User: The target is a DUF6933 domain-containing protein from Christensenella, possibly just one domain of it: MEFGYTIPLQKHVGKRILEYGTERERLFCWDVHAIRLRGQDATLAVNCKNRYTVVLLGMEREWNALHGVLLRGLRSAFSADGFSDEWAARYFARAGEASVTRTHGRREVAFLNRAWEDVLACDMAAIPDSRDQFPLNRAVNSIPCRCAGHEGTGAALERMREDLAAL

The starting design is a 67-residue minibinder: MDEEVKGMSNKDQGSFLLAKLMAKMALKIKKSGGKDEKLKKRFENVWKAMTEKERELFDKFLKEELQ

Predicted starting complex, target first:
Amino acid sequence: MEFGYTIPLQKHVGKRILEYGTERERLFCWDVHAIRLRGQDATLAVNCKNRYTVVLLGMEREWNALHGVLLRGLRSAFSADGFSDEWAARYFARAGEASVTRTHGRREVAFLNRAWEDVLACDMAAIPDSRDQFPLNRAVNSIPCRCAGHEGTGAALERMREDLAAL
Amino acid sequence: MDEEVKGMSNKDQGSFLLAKLMAKMALKIKKSGGKDEKLKKRFENVWKAMTEKERELFDKFLKEELQ
Repeated sequence: MEFGYTIPLQKHVGKRILEYGTERERLFCWDVHAIRLRGQDATLAVNCKNRYTVVLLGMEREWNALHGVLLRGLRSAFSADGFSDEWAARYFARAGEASVTRTHGRREVAFLNRAWEDVLACDMAAIPDSRDQFPLNRAVNSIPCRCAGHEGTGAALERMREDLAAL
Repeated sequence: MDEEVKGMSNKDQGSFLLAKLMAKMALKIKKSGGKDEKLKKRFENVWKAMTEKERELFDKFLKEELQ
């Protein structure tokens, strides 16, 4: 699995990332950004294929620990959206070990930025004192949008369900 | 959110909190006299993505908010 860190996130974790991604299956690629949400630091992770979005409140200062936070956050988000444990296990087994790379391209970053706009527009759904943001994630992932890996407009929630089912 | 959802699975926690959010959103739309078009569109998008159980929870929470 590849986590592409934006330049602002790299600065926040104090680590410059020089490696480009090599994973050809975008479903196993996420671009990750550092944002501010209702006066708190937050991590924004956006799937490079289907634009499925996961928000985690709080920011891990140590970038090696951020991998663990991201992986746990993704598992929790899948569970909250009713994706079966069997689908999640298959996804993470196929995705393999986590690595950190540069972001996965201009198109993927453009969709990350649109997801960020949707997160800010739905910030009334944010829950203080929780790392997981299940209602905010659902609100953002229910918005019909474009993504890099599918034709036309559709909700990222349904597209992630379809992509996980097809594994 | 600690007390209300403590002990729930992630799925049940997500459903509970989402339904609660949607009930508050419905009331905010009502207070706007239906003129907040962005919020109405957001409500509609999320509503389409809700399960039957989540919609039932929404009805429960909306009734509680109207009392």

How does it sit?

Reply: The structures and binding outcomes here are all computed, and none is measured. In the binder's first helix, Asn10, Lys11, Leu17, Leu18 and Leu21 lie along a largely nonpolar target surface that includes Ala125, Ile127, Phe134 and Pro135. Its second helix meets the target through Arg42, Asn45 and Val46, and its third supplies Glu54, which forms a salt bridge with target Arg138.

User: The first trial is Leu18Phe/Glu54Arg. Both original residues touch target Arg138. Will it let the binder engage more strongly?

Reply: No, far less strongly by prediction, and no reliable pose emerges. Arg54 would put a positive charge beside target Arg138, and Phe18 may crowd it, but their effects cannot be separated.

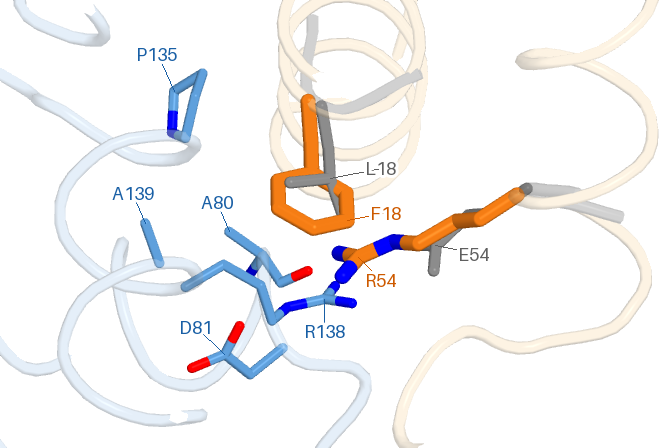
Leu18Phe/Glu54Arg laid onto the starting pose near target Pro135 and Arg138, with old side chains gray, new ones orange and target residues blue. Throughout, dashed lines are the polar contacts of just the one model drawn; the text goes by what most predictions agree on, which may be fewer bonds.

User: Binder Lys11 rests on target Gly82, and Leu21 on Ala125. Is Lys11Gln/Leu21Val better, worse or the same?

Reply: Far better, as modelled, so it becomes the current lead. Gln11 stays on Gly82, Val21 touches both Ala125 and Pro135, and binder Gln13 now reaches Phe134. The shorter valine may let the helix settle closer, though removing lysine's charge could also matter.

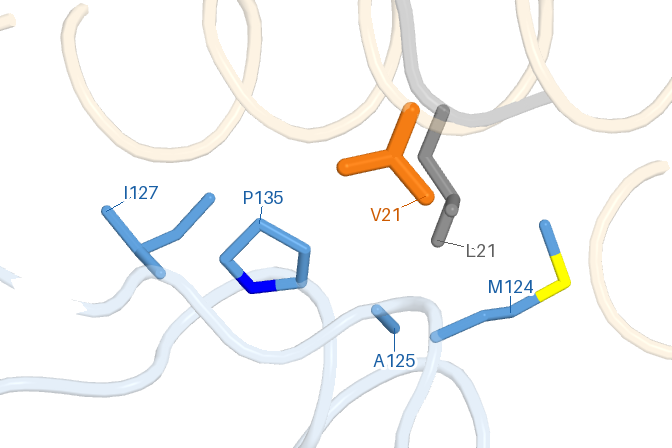
Leu21Val near target Ala125 and Pro135.

User: Binder Ala49, in the second helix, makes a backbone hydrogen bond with target Arg138. Would Ala49Asn give a stronger or weaker binder?

Reply: Stronger, in the prediction, and it is carried forward. Asn49 keeps that bond and adds packing against target Ser142 and Leu157, while binder Met1 leaves Ile127. The longer polar side chain probably covers surface that alanine cannot reach.

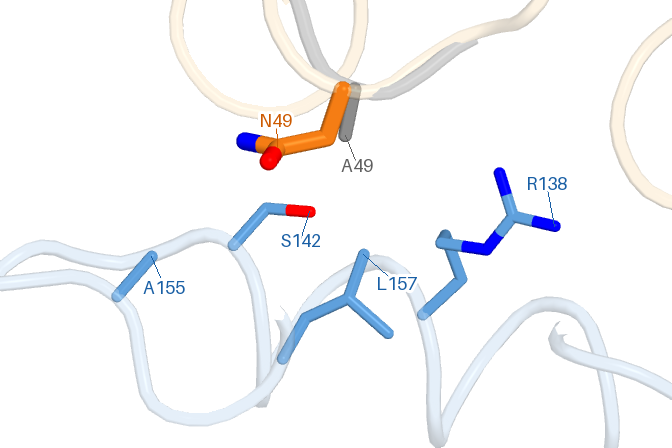
Ala49Asn near target Arg138, Ser142 and Leu157.

User: Binder Val21 sits on target Ala125 and Pro135. How does Val21Phe fare against the current lead?

Reply: It is predicted to fare worse. Phe21 adds target Met124, but binder Met25 loses that same partner and Leu18 loses Pro135. The ring seems to displace its neighbours.

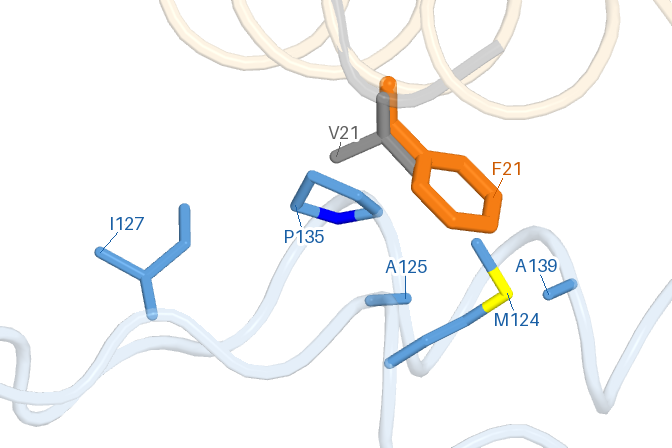
Val21Phe near target Met124, Ala125 and Pro135.

User: Binder Leu17 lies against target Ile127 and Pro135. Does Leu17Lys tend to improve or spoil binding?

Reply: It tends to spoil predicted binding. Lys17 touches the same residues, but its charge probably suits this nonpolar patch less well.

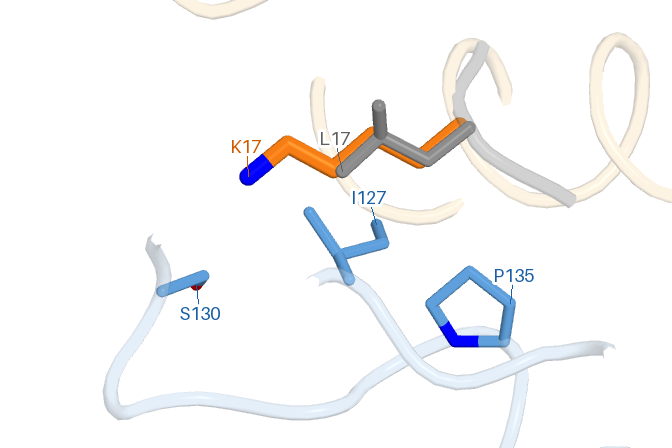
Leu17Lys near target Ile127 and Pro135.

User: Binder Gly14, in the first helix, only grazes target Phe134, and Glu54 pairs with Arg138. Might Gly14Asn/Glu54Asn bind more poorly?

Reply: Yes, much poorer binding is expected, with no dependable pose. Neutral Asn54 cannot form the salt bridge, and polar Asn14 may be ill suited beside Phe134. Either could be responsible.

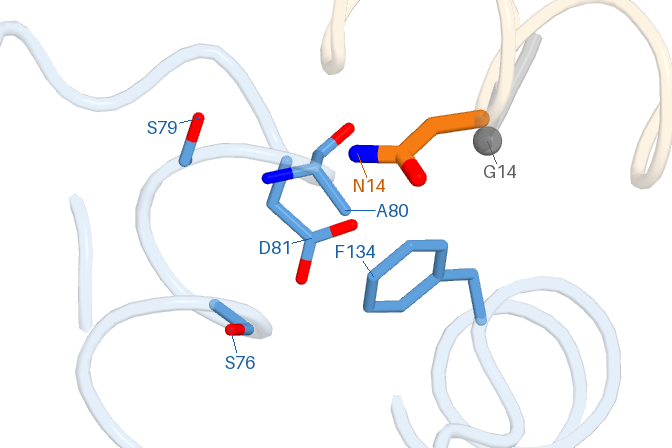
Gly14Asn laid onto the earlier pose near target Ala80 and Phe134.

User: Binder Leu18 contacts target Pro135 and Arg138, while Arg42 touches Ala121 and hydrogen-bonds to its backbone. Will Leu18Phe/Arg42Tyr engage more strongly?

Reply: No, the computed binding is much weaker. Phe18 adds target Ala139, and Tyr42 bonds to Asp118 and rests on Ala121, Cys122 and Ile143. Binder Asn49 gains a bond to the Ser142 backbone but leaves Leu157, while Asn10 leaves Ser76 and Asn45 leaves Ser142. The rings may shift the binder out of its fit.

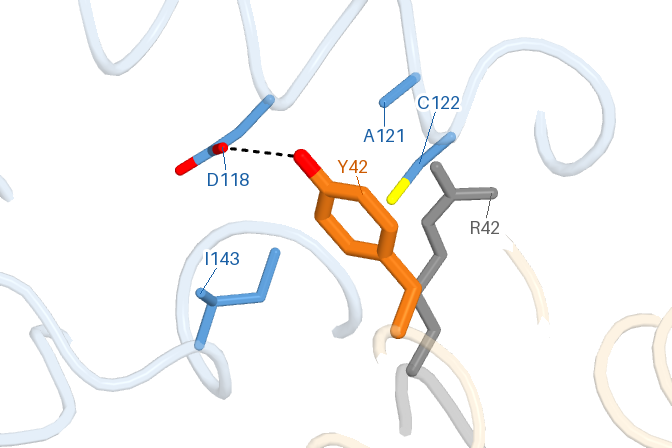
Arg42Tyr near target Asp118, Cys122 and Ile143.

User: Binder Leu17 covers target Ile127 and Pro135, and Asn49 meets Arg138, Ser142 and Leu157. Is Leu17Ile/Asn49Ile better, worse or the same?

Reply: Far worse in the model, which cannot place it confidently. Isoleucine branches next to the backbone and may fit awkwardly in either helix.

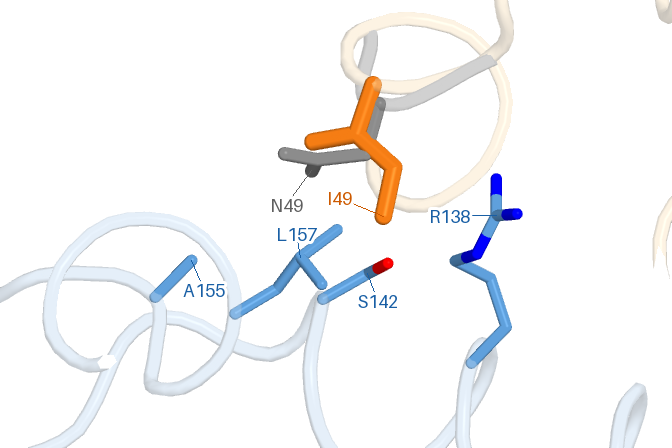
Asn49Ile laid onto the earlier pose near target Ser142 and Leu157.

User: At those same positions, would Leu17Lys/Asn49Ser make a stronger or weaker binder?

Reply: Neither; predicted binding is comparable, and the current lead stays. Lys17 retains leucine's partners. Ser49 gives up target Ser142 and Leu157 but adds a hydrogen bond to Arg138, and binder Asn10 bonds to Ser76. These bonds may offset the cost of lysine.

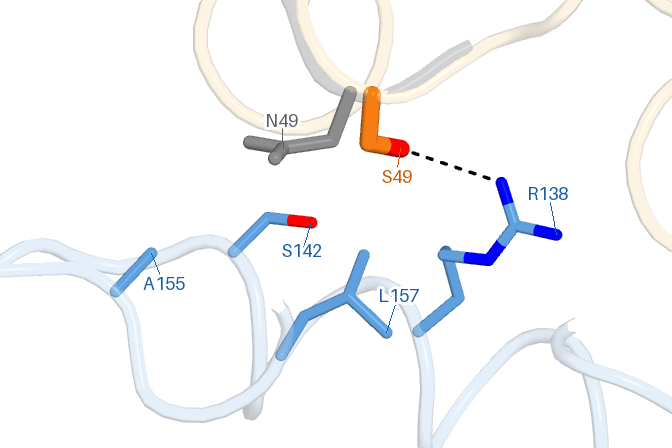
Asn49Ser near target Arg138 and Ser142.

User: Binder Asn45, in the second helix, leans on target Ser142, and Leu17 on Ile127 and Pro135. How does Leu17Phe/Asn45Thr fare?

Reply: It fares far worse in the prediction, and its pose is uncertain. Phe17 may be too bulky, or threonine may suit the second helix poorly.

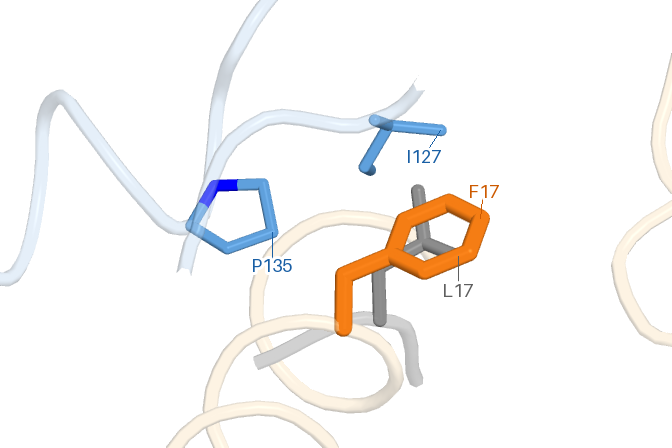
Leu17Phe near target Ile127 and Pro135.

User: Further along the first helix from Leu17, binder Met25 touches target Met124. Does Leu17Met/Met25Ile tend to improve or spoil binding?

Reply: It tends to spoil modelled binding badly. Met17 still touches Ile127 and Pro135, and Ile25 still touches Met124, so the contacts do not explain the drop.

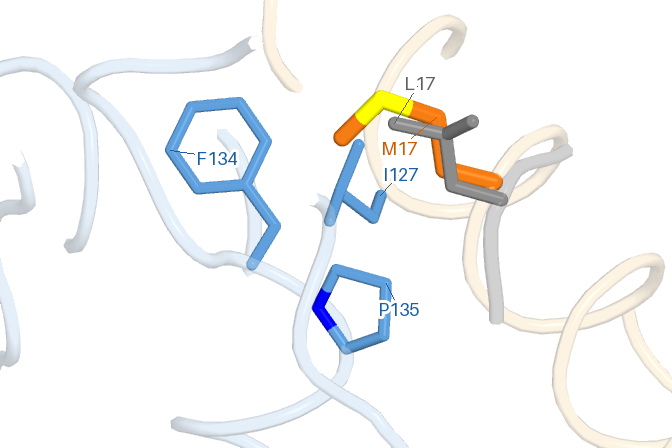
Leu17Met near target Ile127 and Pro135.

User: Binder Leu17 and Leu18 share target Pro135 and reach Ile127 and Arg138, respectively. Might Leu17Ile/Leu18Phe bind more poorly?

Reply: Yes, far poorer binding is expected, without a trustworthy pose. Both replacements are nonpolar, which suggests that shape matters here, though neither appears alone in any trial.

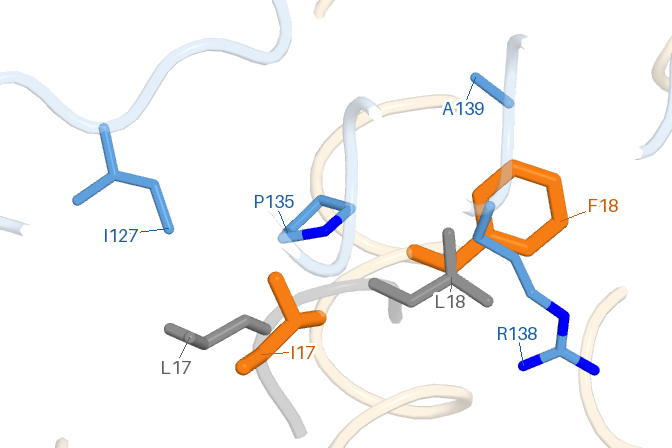
Leu17Ile/Leu18Phe near target Ile127, Pro135 and Arg138.

User: Binder Gly14 hardly reaches target Phe134, and Ala23, in the same helix, has no lasting target contact. Will Gly14Met/Ala23Val engage more strongly?

Reply: Yes, more strongly by prediction, making it the current lead. Met14 nestles against target Ala80, Phe134 and Arg138, while Val23 still has no steady partner. Methionine plausibly fills space that glycine leaves empty, and it favors a helix, but valine may contribute indirectly.

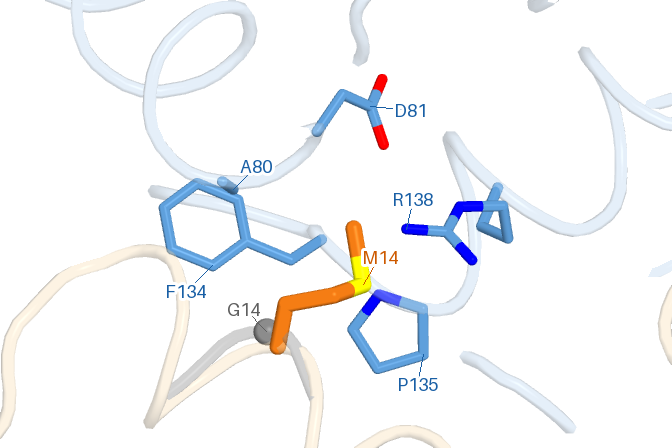
Gly14Met near target Ala80, Phe134 and Arg138.

User: Binder Asn49 still meets target Arg138, Ser142 and Leu157. Is Asn49Ser alone better, worse or the same?

Reply: About the same, as computed, so asparagine stays. Ser49 again trades packing on Ser142 and Leu157 for another hydrogen bond to Arg138, apparently an even exchange. That leaves its seeming compensation for Lys17 in doubt.

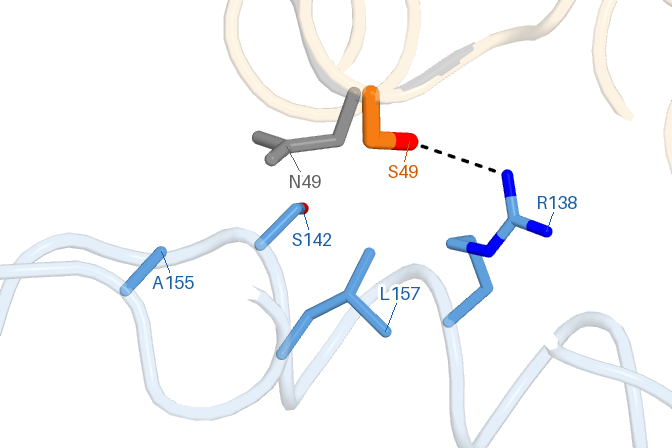
Asn49Ser near target Arg138, Ser142 and Leu157.

User: Binder Arg42 bonds to the target's Ala121 backbone and touches Cys122, while Val46 sits on Ala139. Would Arg42His/Val46Thr be stronger or weaker?

Reply: Neither; predicted binding is comparable, and the current lead is unchanged. His42 keeps Cys122 but loses the bond, and Thr46 only brushes Arg138, Ala139 and Ser142. The Ala121 bond therefore seems dispensable in this pairing.

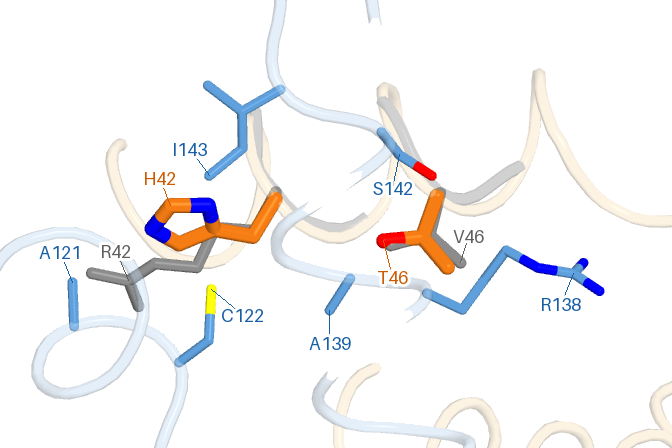
Arg42His/Val46Thr near target Cys122 and Ala139.

User: Binder Asp2, in the opening loop, has no consistent target contact, and Arg42 meets Ala121 and Cys122. How does Asp2Glu/Arg42Val fare?

Reply: It is predicted to fare far worse. Glu2 has no steady partner, and Val42 keeps only Cys122. Binder Asn49 gains a bond to Ser142, but Asn10 loses Ser76, Ser79 and Ala80. The binder may tilt, although neither replacement can be singled out as the cause.

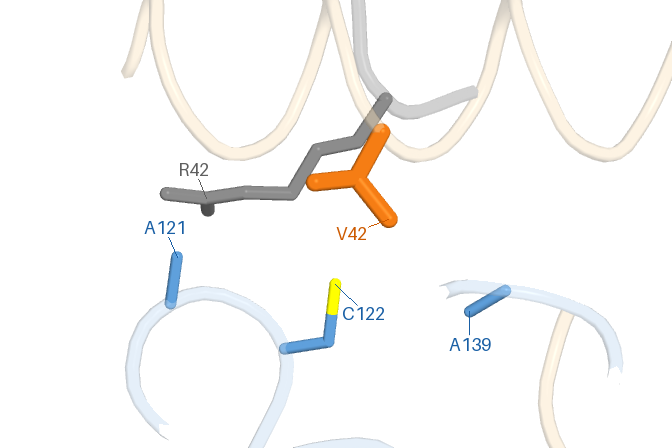
Arg42Val near target Ala121 and Cys122.

User: Which design comes out best, and what does this target want?

Reply: The best carries Lys11Gln/Gly14Met/Leu21Val/Ala23Val/Ala49Asn. It has a confidently modelled interface and is predicted to bind far better than the start: MDEEVKGMSNQDQMSFLLAKVMVKMALKIKKSGGKDEKLKKRFENVWKNMTEKERELFDKFLKEELQ

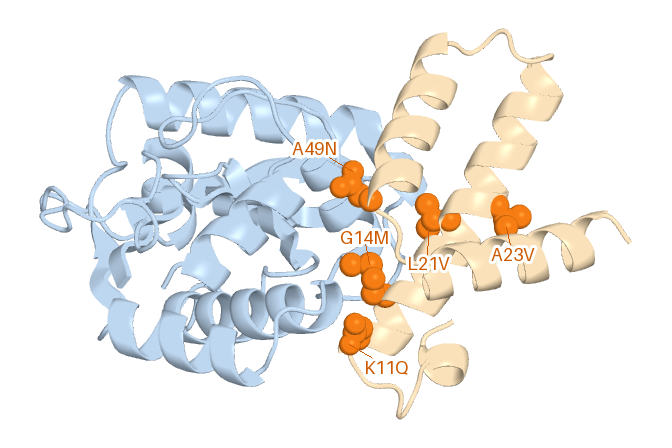
The final complex, with the target pale blue, the binder pale orange and side chains that differ from the start as orange spheres.

The predictions favor a closely fitting, nonpolar face on the binder's first helix: methionine at 14 against target Phe134, leucines at 17 and 18 around Pro135, compact valine at 21 on Ala125, and methionine at 25 on Met124. Polar Asn10 and Gln11 cover the edge near target Ser79 and Gly82.

On the other helices, they favor a small polar residue at 49, asparagine or serine, and keeping Glu54 opposite target Arg138. Position 42 takes arginine, or histidine when paired with Thr46.

They argue against phenylalanine at 21 and lysine alone at 17. Variants with phenylalanine at 17 or 18, isoleucine or methionine at 17, tyrosine or valine at 42, or no acid at 54 also do poorly, though each carries a second replacement that may share the blame.